# Substitutions in a minibinder against a bacterial TIGR02265 family protein

The target was a bacterial TIGR02265 family protein.

Target sequence: MNVKGTALAVLPIFIESKFGKEGLNKWLESLNTEAVALYQEANTIKLNQWYPLKESYLEPTAALCELFYDNDPKGAWEVGRFSADYALKGVYKAFVKMTSVSFFIKRASLLMTTYYQPSTMELKSSTYSQAVLHMTEFPEAHHLIESRIGGWIQRSLEIHGCKEVAVETTKSLADDDPHTEFILSWK

Starting binder sequence: DTEERAENVMDLEFREGHLIPESTARRIVDLYSKLKNSKDPKEKEKYRRALKKLVDRVLEEVKKQ

The predicted pose of the binder on its target:
Amino acid sequence: MNVKGTALAVLPIFIESKFGKEGLNKWLESLNTEAVALYQEANTIKLNQWYPLKESYLEPTAALCELFYDNDPKGAWEVGRFSADYALKGVYKAFVKMTSVSFFIKRASLLMTTYYQPSTMELKSSTYSQAVLHMTEFPEAHHLIESRIGGWIQRSLEIHGCKEVAVETTKSLADDDPHTEFILSWK
Amino acid sequence: DTEERAENVMDLEFREGHLIPESTARRIVDLYSKLKNSKDPKEKEKYRRALKKLVDRVLEEVKKQ
């Protein structure tokens, strides 16, 4: 599978923001050869290019979880939340806040699939306080990737104006379920 | 329809980035907001026409790239 450069570029920014330059350097020193070449300089990553998911994103994300989060996938969740703040600002943030929550959820689910190739995500149902998303195609599914997606969804709904947002992963392709299921709820 | 076309332009700019100037994107959002919030049918039609003209021009300029 491949991941878009925009999803990669946020990783060193997140790490420096949370753990300082010392944390960033520690993370860089832990990376494989391909990843070091990619992340060592801030402008090496081309935002619209596709990169190998495992070597360029999954392994570097696992490294940050090991170094800073005691191997807990919540590290990927926090990257996801930070990524939503990074992506949803300026003119686009103003635009999405004028749309309904259900319209935004449908758009957000489609946008998430533009970062991972191949991937498919479907809005299965939505109400004024709950939605169900299914990820039905993701050949290299992994709990860290699902955690990042969950964090992105949670924060994006908060940015839209939803309160007490919860995102639960109730089925997982990484656990050999037929699809990954995210159950979204808010007040 | 005009609102849907404007929404699609904003999503396209978000996905691809740097397709249109920021000032143009802000004007699309401003006209979209005025169209949604206006209560006067004559004012709504005025904003709809302005938004349509702007969106049509943006889509033509994007195609030339």

All structures and binding outcomes here were predicted computationally, not measured.

## The two binder helices

In step 1, carrying valine 29 to phenylalanine and tyrosine 32 to methionine, the binder was predicted to bind worse than the starting design, which remained the reference. In helix 2, Val29 had packed against target Val91 and Phe95, and Tyr32 against target Phe95 and Met98. The variant could not be placed reliably, and neither substitution could be blamed alone.

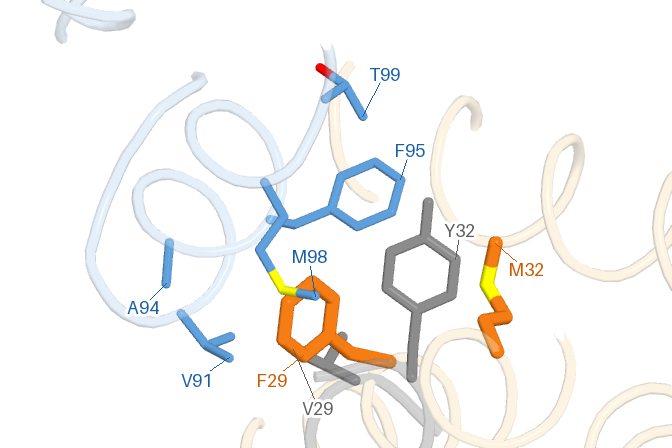
Valine 29 to phenylalanine and tyrosine 32 to methionine, with old side chains gray, new ones orange, and target residues including Val91, Phe95 and Met98 blue. Dashes in these pictures mark polar contacts in a single prediction; only those that persist from model to model count as bonds in the text.

For step 2, tyrosine 32 to tryptophan, the computed verdict was an equivalent binder, and the reference stood. Trp32 still lay against target Phe95 and Met98, suggesting that either large ring suited this hydrophobic patch. Helix 1 gained some contacts but lost hydrogen bonds to target Tyr92 and Arg107.

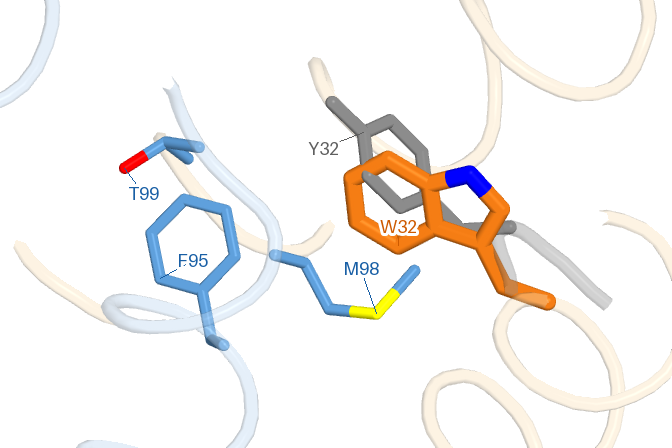
Tyrosine 32 to tryptophan, beside target Phe95, Met98 and Thr99.

Step 3 assessed aspartate 11 to lysine with valine 29 to serine, and predicted binding was weaker than that of the reference. Asp11, in helix 1, had formed a salt bridge with target Arg107 and a hydrogen bond with target Tyr92. Lysine may have repelled the arginine, and polar serine may have suited target Val91 and Phe95 poorly, but no dependable pose emerged to show either.

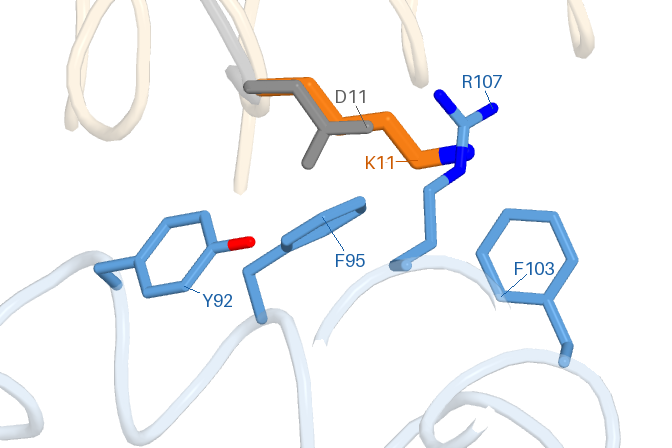
Aspartate 11 to lysine, overlaid on the earlier pose near target Tyr92 and Arg107.

Once glutamate 7 to aspartate was introduced in step 4, the modelled interaction weakened. Glu7, in helix 1, had rested against target Phe95 and Phe103. Aspartate keeps the charge but is one methylene shorter, so reach may have mattered, although the variant's placement was uncertain.

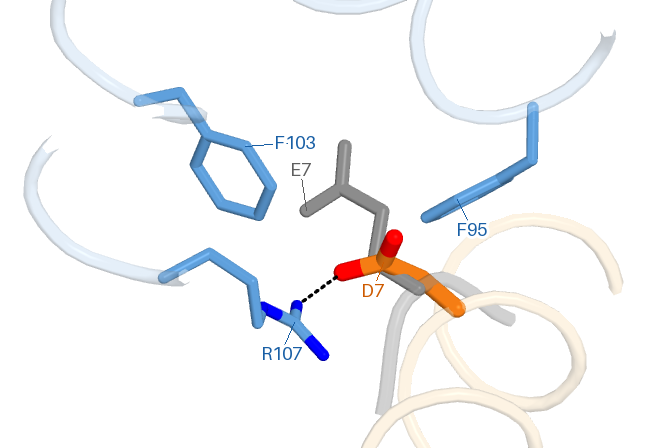
Glutamate 7 to aspartate, near target Phe95, Phe103 and Arg107.

With tyrosine 32 to valine in step 5, the binder was impaired in predicted binding and had no well-defined pose. Unlike tyrosine and tryptophan, the small, branched valine was probably unable to cover target Phe95 and Met98.

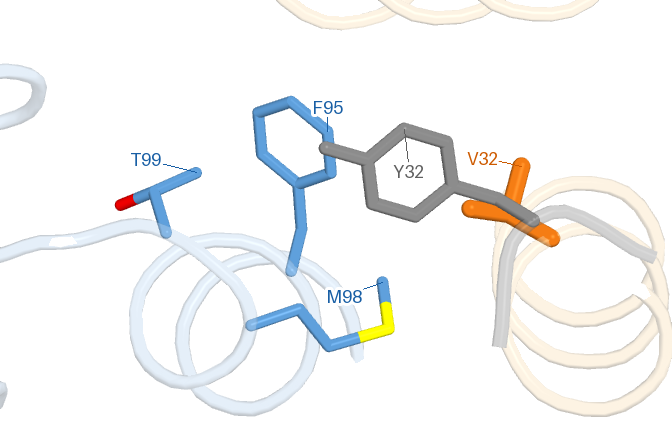
Tyrosine 32 to valine, beside target Phe95 and Met98.

## Helix 1 and the adjoining loop

Step 6 combined arginine 15 to glutamate, glutamate 16 to glutamine and serine 33 to alanine; the prediction was an equivalent binder, which was not adopted. Position 15 still met target Leu111 and Thr114, loop position 16 still grazed target Asn48, and position 33 still met target Met98. A positive charge at 15 and a hydroxyl at 33 thus appeared dispensable.

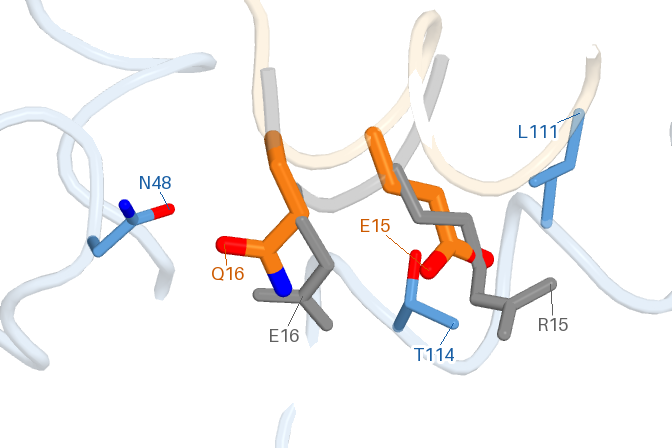
Arginine 15 to glutamate and glutamate 16 to glutamine, with target Asn48, Leu111 and Thr114.

Step 7 examined methionine 10 to phenylalanine, phenylalanine 14 to tryptophan and tyrosine 32 to phenylalanine, and computed binding fell below that of the reference. Met10 had contacted target Tyr92 and Phe95, while Phe14 had sat among target Ala87, Leu88, Tyr92 and Leu111. Larger rings may have crowded these sites, but the pose was unresolved and binder position 32 had also lost its hydroxyl.

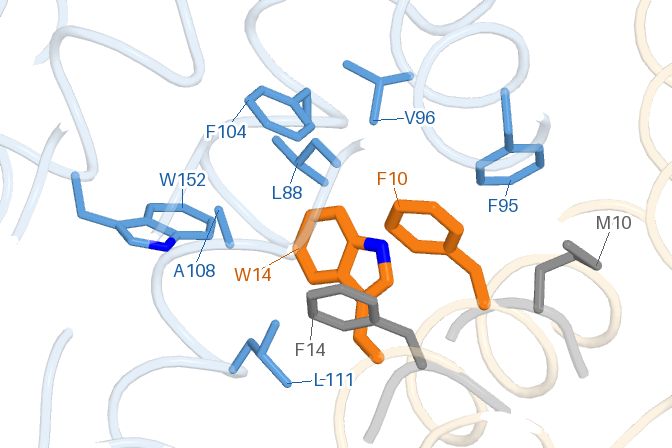
Phenylalanine 14 to tryptophan and methionine 10 to phenylalanine, with target Leu88, Phe95, Leu111 and Trp152.

Once methionine 10 to leucine, arginine 15 to alanine and glycine 17 to proline were introduced in step 8, the predicted interaction strengthened, and this variant became the reference. Leu10 retained the packing against target Tyr92 and Phe95, while Ala15 kept target Thr114 and gave up Leu111. Whereas Gly17 had made no consistent contact, Pro17 lay against target Thr6 and Leu47 and formed a backbone hydrogen bond to target Asn48. Binder Asp11 also reached target Leu111, and binder Phe14 reached target Tyr115. Proline plausibly stiffened the loop and added nonpolar surface, although its contribution was not isolated.

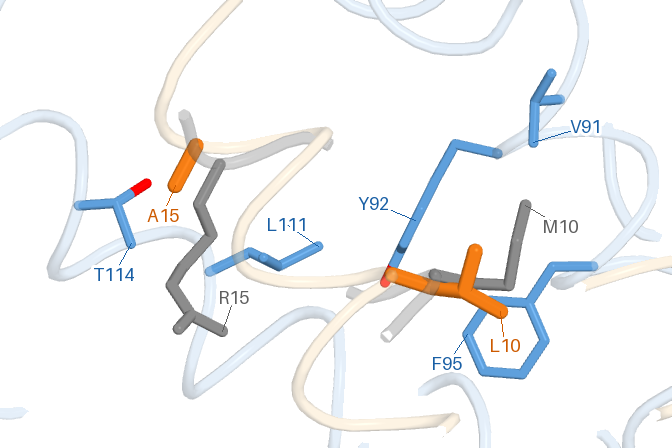
Methionine 10 to leucine and arginine 15 to alanine, with target Tyr92, Phe95, Leu111 and Thr114.

Carrying glutamate 7 to lysine, leucine 10 to phenylalanine and aspartate 11 to glutamate in step 9, the binder was predicted to be greatly impaired. The original residues had together engaged target Tyr92, Phe95, Phe103, Arg107 and Leu111. Reversed charge, added bulk or a longer acid could each have disturbed this face, and no reliable pose distinguished among them.

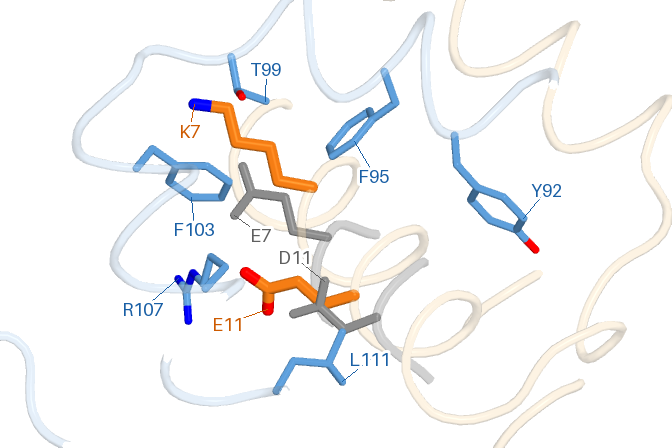
Aspartate 11 to glutamate and glutamate 7 to lysine, with target Tyr92, Phe103 and Arg107.

## Helix 2 and the loop

For step 10, threonine 24 to aspartate with leucine 35 to isoleucine, the computed verdict was an improved binder, and both substitutions were carried forward. Neither helix 2 position touched the target consistently before or after, so their own contacts did not explain the result. A new hydrogen bond from binder Lys36 to the backbone of target Met98 suggested an indirect effect.

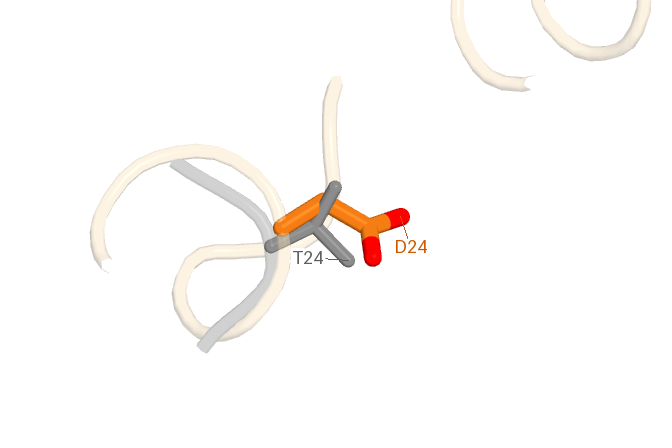
Threonine 24 to aspartate, with no target residue near enough to be drawn.

Step 11 assessed glutamate 16 to tyrosine with arginine 26 to glutamate, and predicted binding was far weaker than that of the reference. In that reference, Glu16 formed a salt bridge with target Lys4; neutral Tyr16 instead leaned against target Asn48. Position 26 still met target Val91. The lost salt bridge was a plausible cause, though the charge reversal at 26 may have contributed.

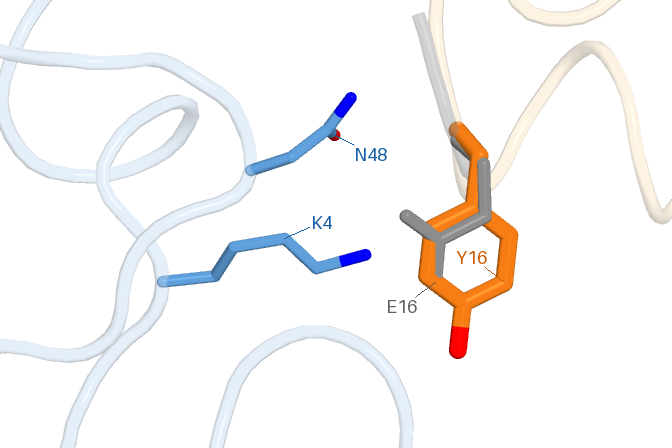
Glutamate 16 to tyrosine, near target Lys4 and Asn48.

Once valine 29 to leucine was introduced in step 12, the modelled interaction strengthened, giving a new reference. Val29 had touched only target Val91 in the preceding reference, whereas Leu29 also reached target Ala94 and Phe95. The longer aliphatic side chain, which also favors helices, apparently filled this hydrophobic site more fully.

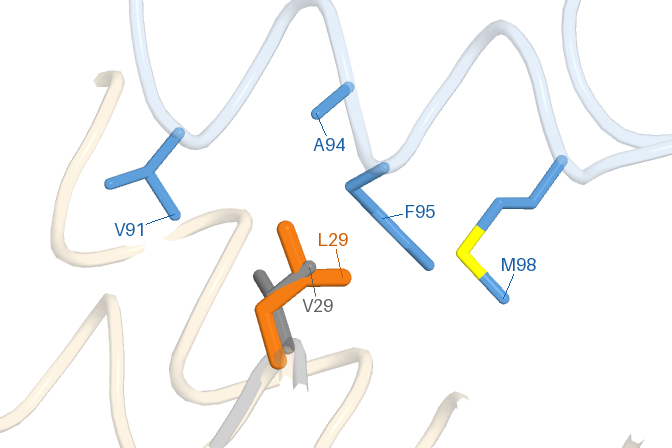
Valine 29 to leucine, with target Val91, Ala94 and Phe95.

## The hydrophobic face across both helices

With leucine 10 to methionine, glutamate 16 to arginine and leucine 29 to lysine in step 13, the binder was greatly impaired in predicted binding and could not be positioned with confidence. Methionine had been accommodated at 10 in the starting design, so the new charges were likelier causes. Arg16 replaced the acidic partner of target Lys4, and Lys29 brought charge to a position that had faced nonpolar residues.

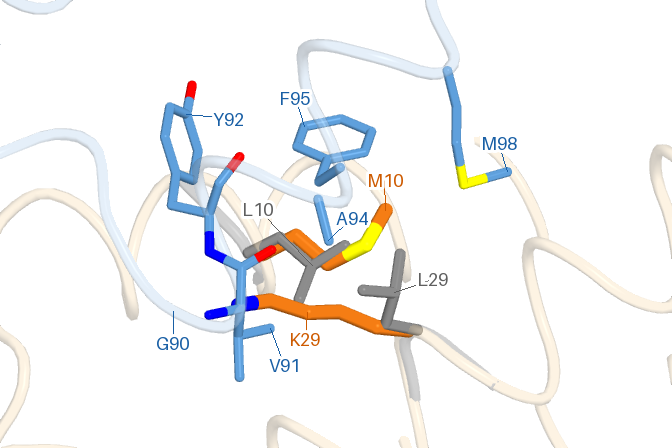
Leucine 29 to lysine and leucine 10 to methionine, overlaid on the earlier pose near target Val91, Tyr92, Ala94 and Phe95.

Step 14 combined phenylalanine 14 to tyrosine, alanine 15 to lysine and tyrosine 32 to phenylalanine; the prediction was a much poorer binder. Tyr14 gained a hydrogen bond to target Tyr115 but lost target Leu88, Lys15 added target Leu111, and Phe32 kept the tyrosine's partners. Binder His18 met target Asn48, but binder Leu10 lost target Tyr92, and Pro17 lost target Thr6 and Leu47. A hydroxyl in a largely nonpolar pocket, or a long side chain at 15, may have shifted the helix and loop.

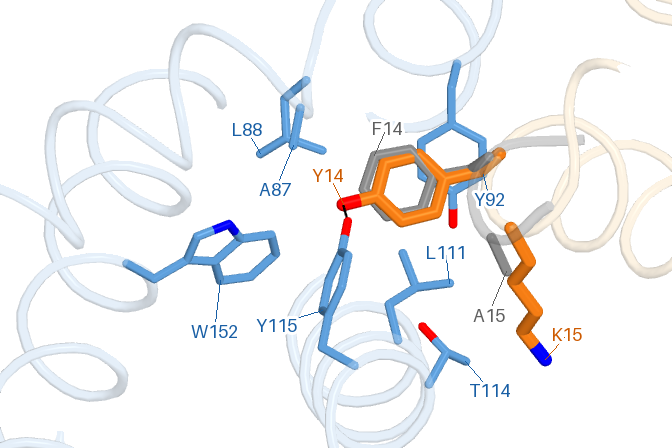
Phenylalanine 14 to tyrosine and alanine 15 to lysine, with target Leu88, Leu111, Thr114 and Tyr115.

Step 15 examined glutamate 7 to histidine with leucine 10 to glycine, and computed binding was far weaker than that of the reference. The binder took a different pose, in which His7 made no lasting contact and Gly10 only brushed target Thr99 and Phe103. Both positions had previously packed against target aromatic rings, including Phe95. Glycine offered no side chain for this and may also have destabilized helix 1.

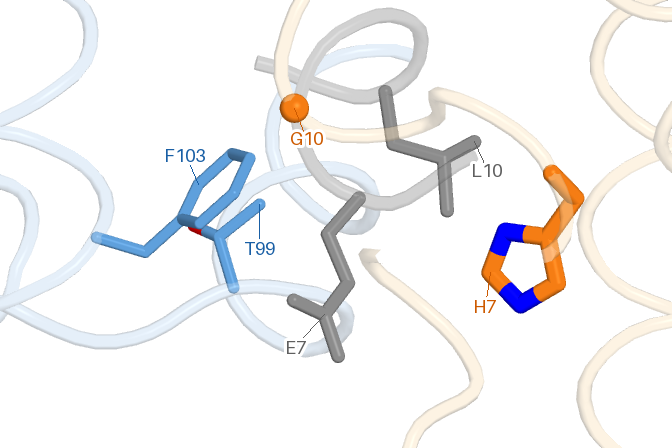
Leucine 10 to glycine and glutamate 7 to histidine, with the old binder overlaid on the new pose near target Thr99 and Phe103.

Once alanine 15 to arginine and leucine 29 to valine restored two starting residues in step 16, the predicted interaction weakened sharply. Val29 lost target Ala94, consistent with step 12. Arg15 regained target Leu111 and binder His18 met target Asn48, but Pro17 lost both its packing and its hydrogen bond. As in step 14, a long basic residue at 15 coincided with loss of the proline's packing, suggesting that alanine left the loop room to settle.

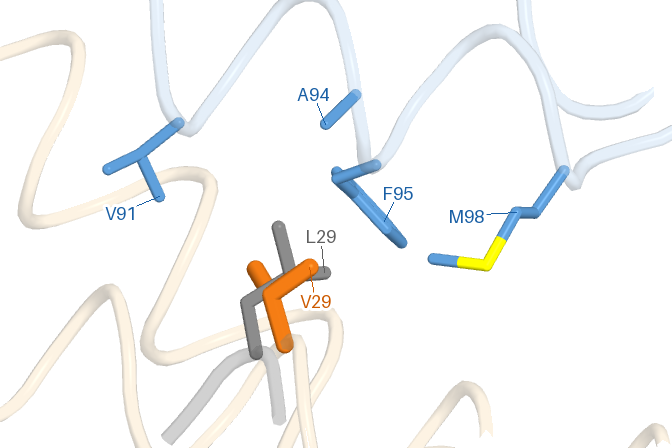
Leucine 29 to valine, with target Val91, Ala94 and Phe95.

Carrying phenylalanine 14 to valine in step 17, the binder was about unchanged in predicted binding, and Phe14 was retained. Val14 kept target Ala87, Tyr92 and Leu111, lost target Leu88, and exchanged packing against target Tyr115 for a backbone hydrogen bond. Binder Glu13 gained target Tyr92, while Pro17 lost target Leu47. The pocket therefore did not appear to require an aromatic ring.

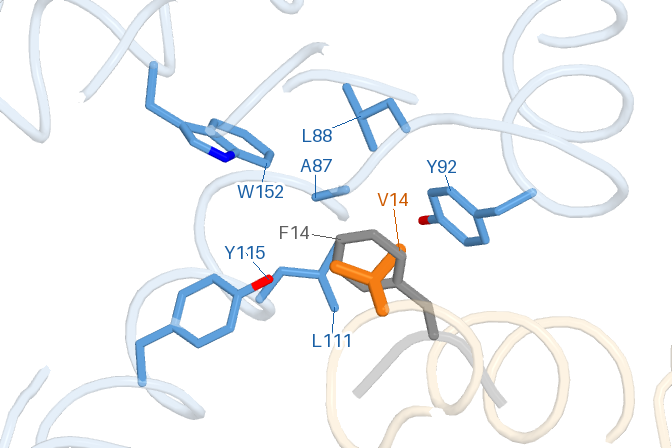
Phenylalanine 14 to valine, with target Ala87, Leu88, Tyr92, Leu111 and Tyr115.

## The whole interface

The best design was the reference from step 12, predicted to bind far better than the start and modelled with a confident interface. It carried methionine 10 to leucine, arginine 15 to alanine, glycine 17 to proline, threonine 24 to aspartate, valine 29 to leucine and leucine 35 to isoleucine.

Final binder sequence: DTEERAENVLDLEFAEPHLIPESDARRILDLYSKIKNSKDPKEKEKYRRALKKLVDRVLEEVKKQ

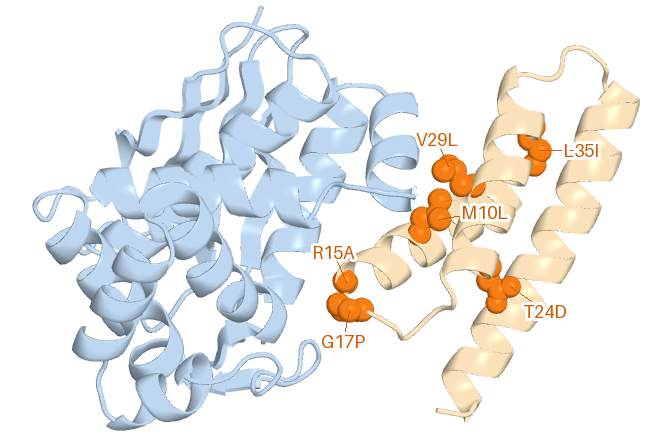
The final complex, with the target pale blue, the binder pale orange and side chains that differ from the start as orange spheres.

The predictions favored nonpolar coverage of target Val91, Tyr92, Ala94, Phe95 and Met98, supplied by leucine at binder positions 10 and 29 and tyrosine or tryptophan at 32. Only leucine 29 was shown to help on its own. At binder position 14, either phenylalanine or valine suited the pocket around target Ala87 and Leu111.

Around this core, the favored design had Glu7 reaching target Phe95 and Phe103, Asp11 pairing with target Arg107, and Glu16 pairing with target Lys4. Its small Ala15 accompanied a Pro17 seated against target Thr6, Leu47 and Asn48.

The predictions disfavored shortening binder position 7 to aspartate or 32 to valine. Less certainly, because these substitutions came in combinations, they also disfavored positive charge at 7, 11 or 16, glycine or phenylalanine at 10, tyrosine or tryptophan at 14, polar or aromatic residues at 29, and long basic side chains at 15 once Pro17 was present.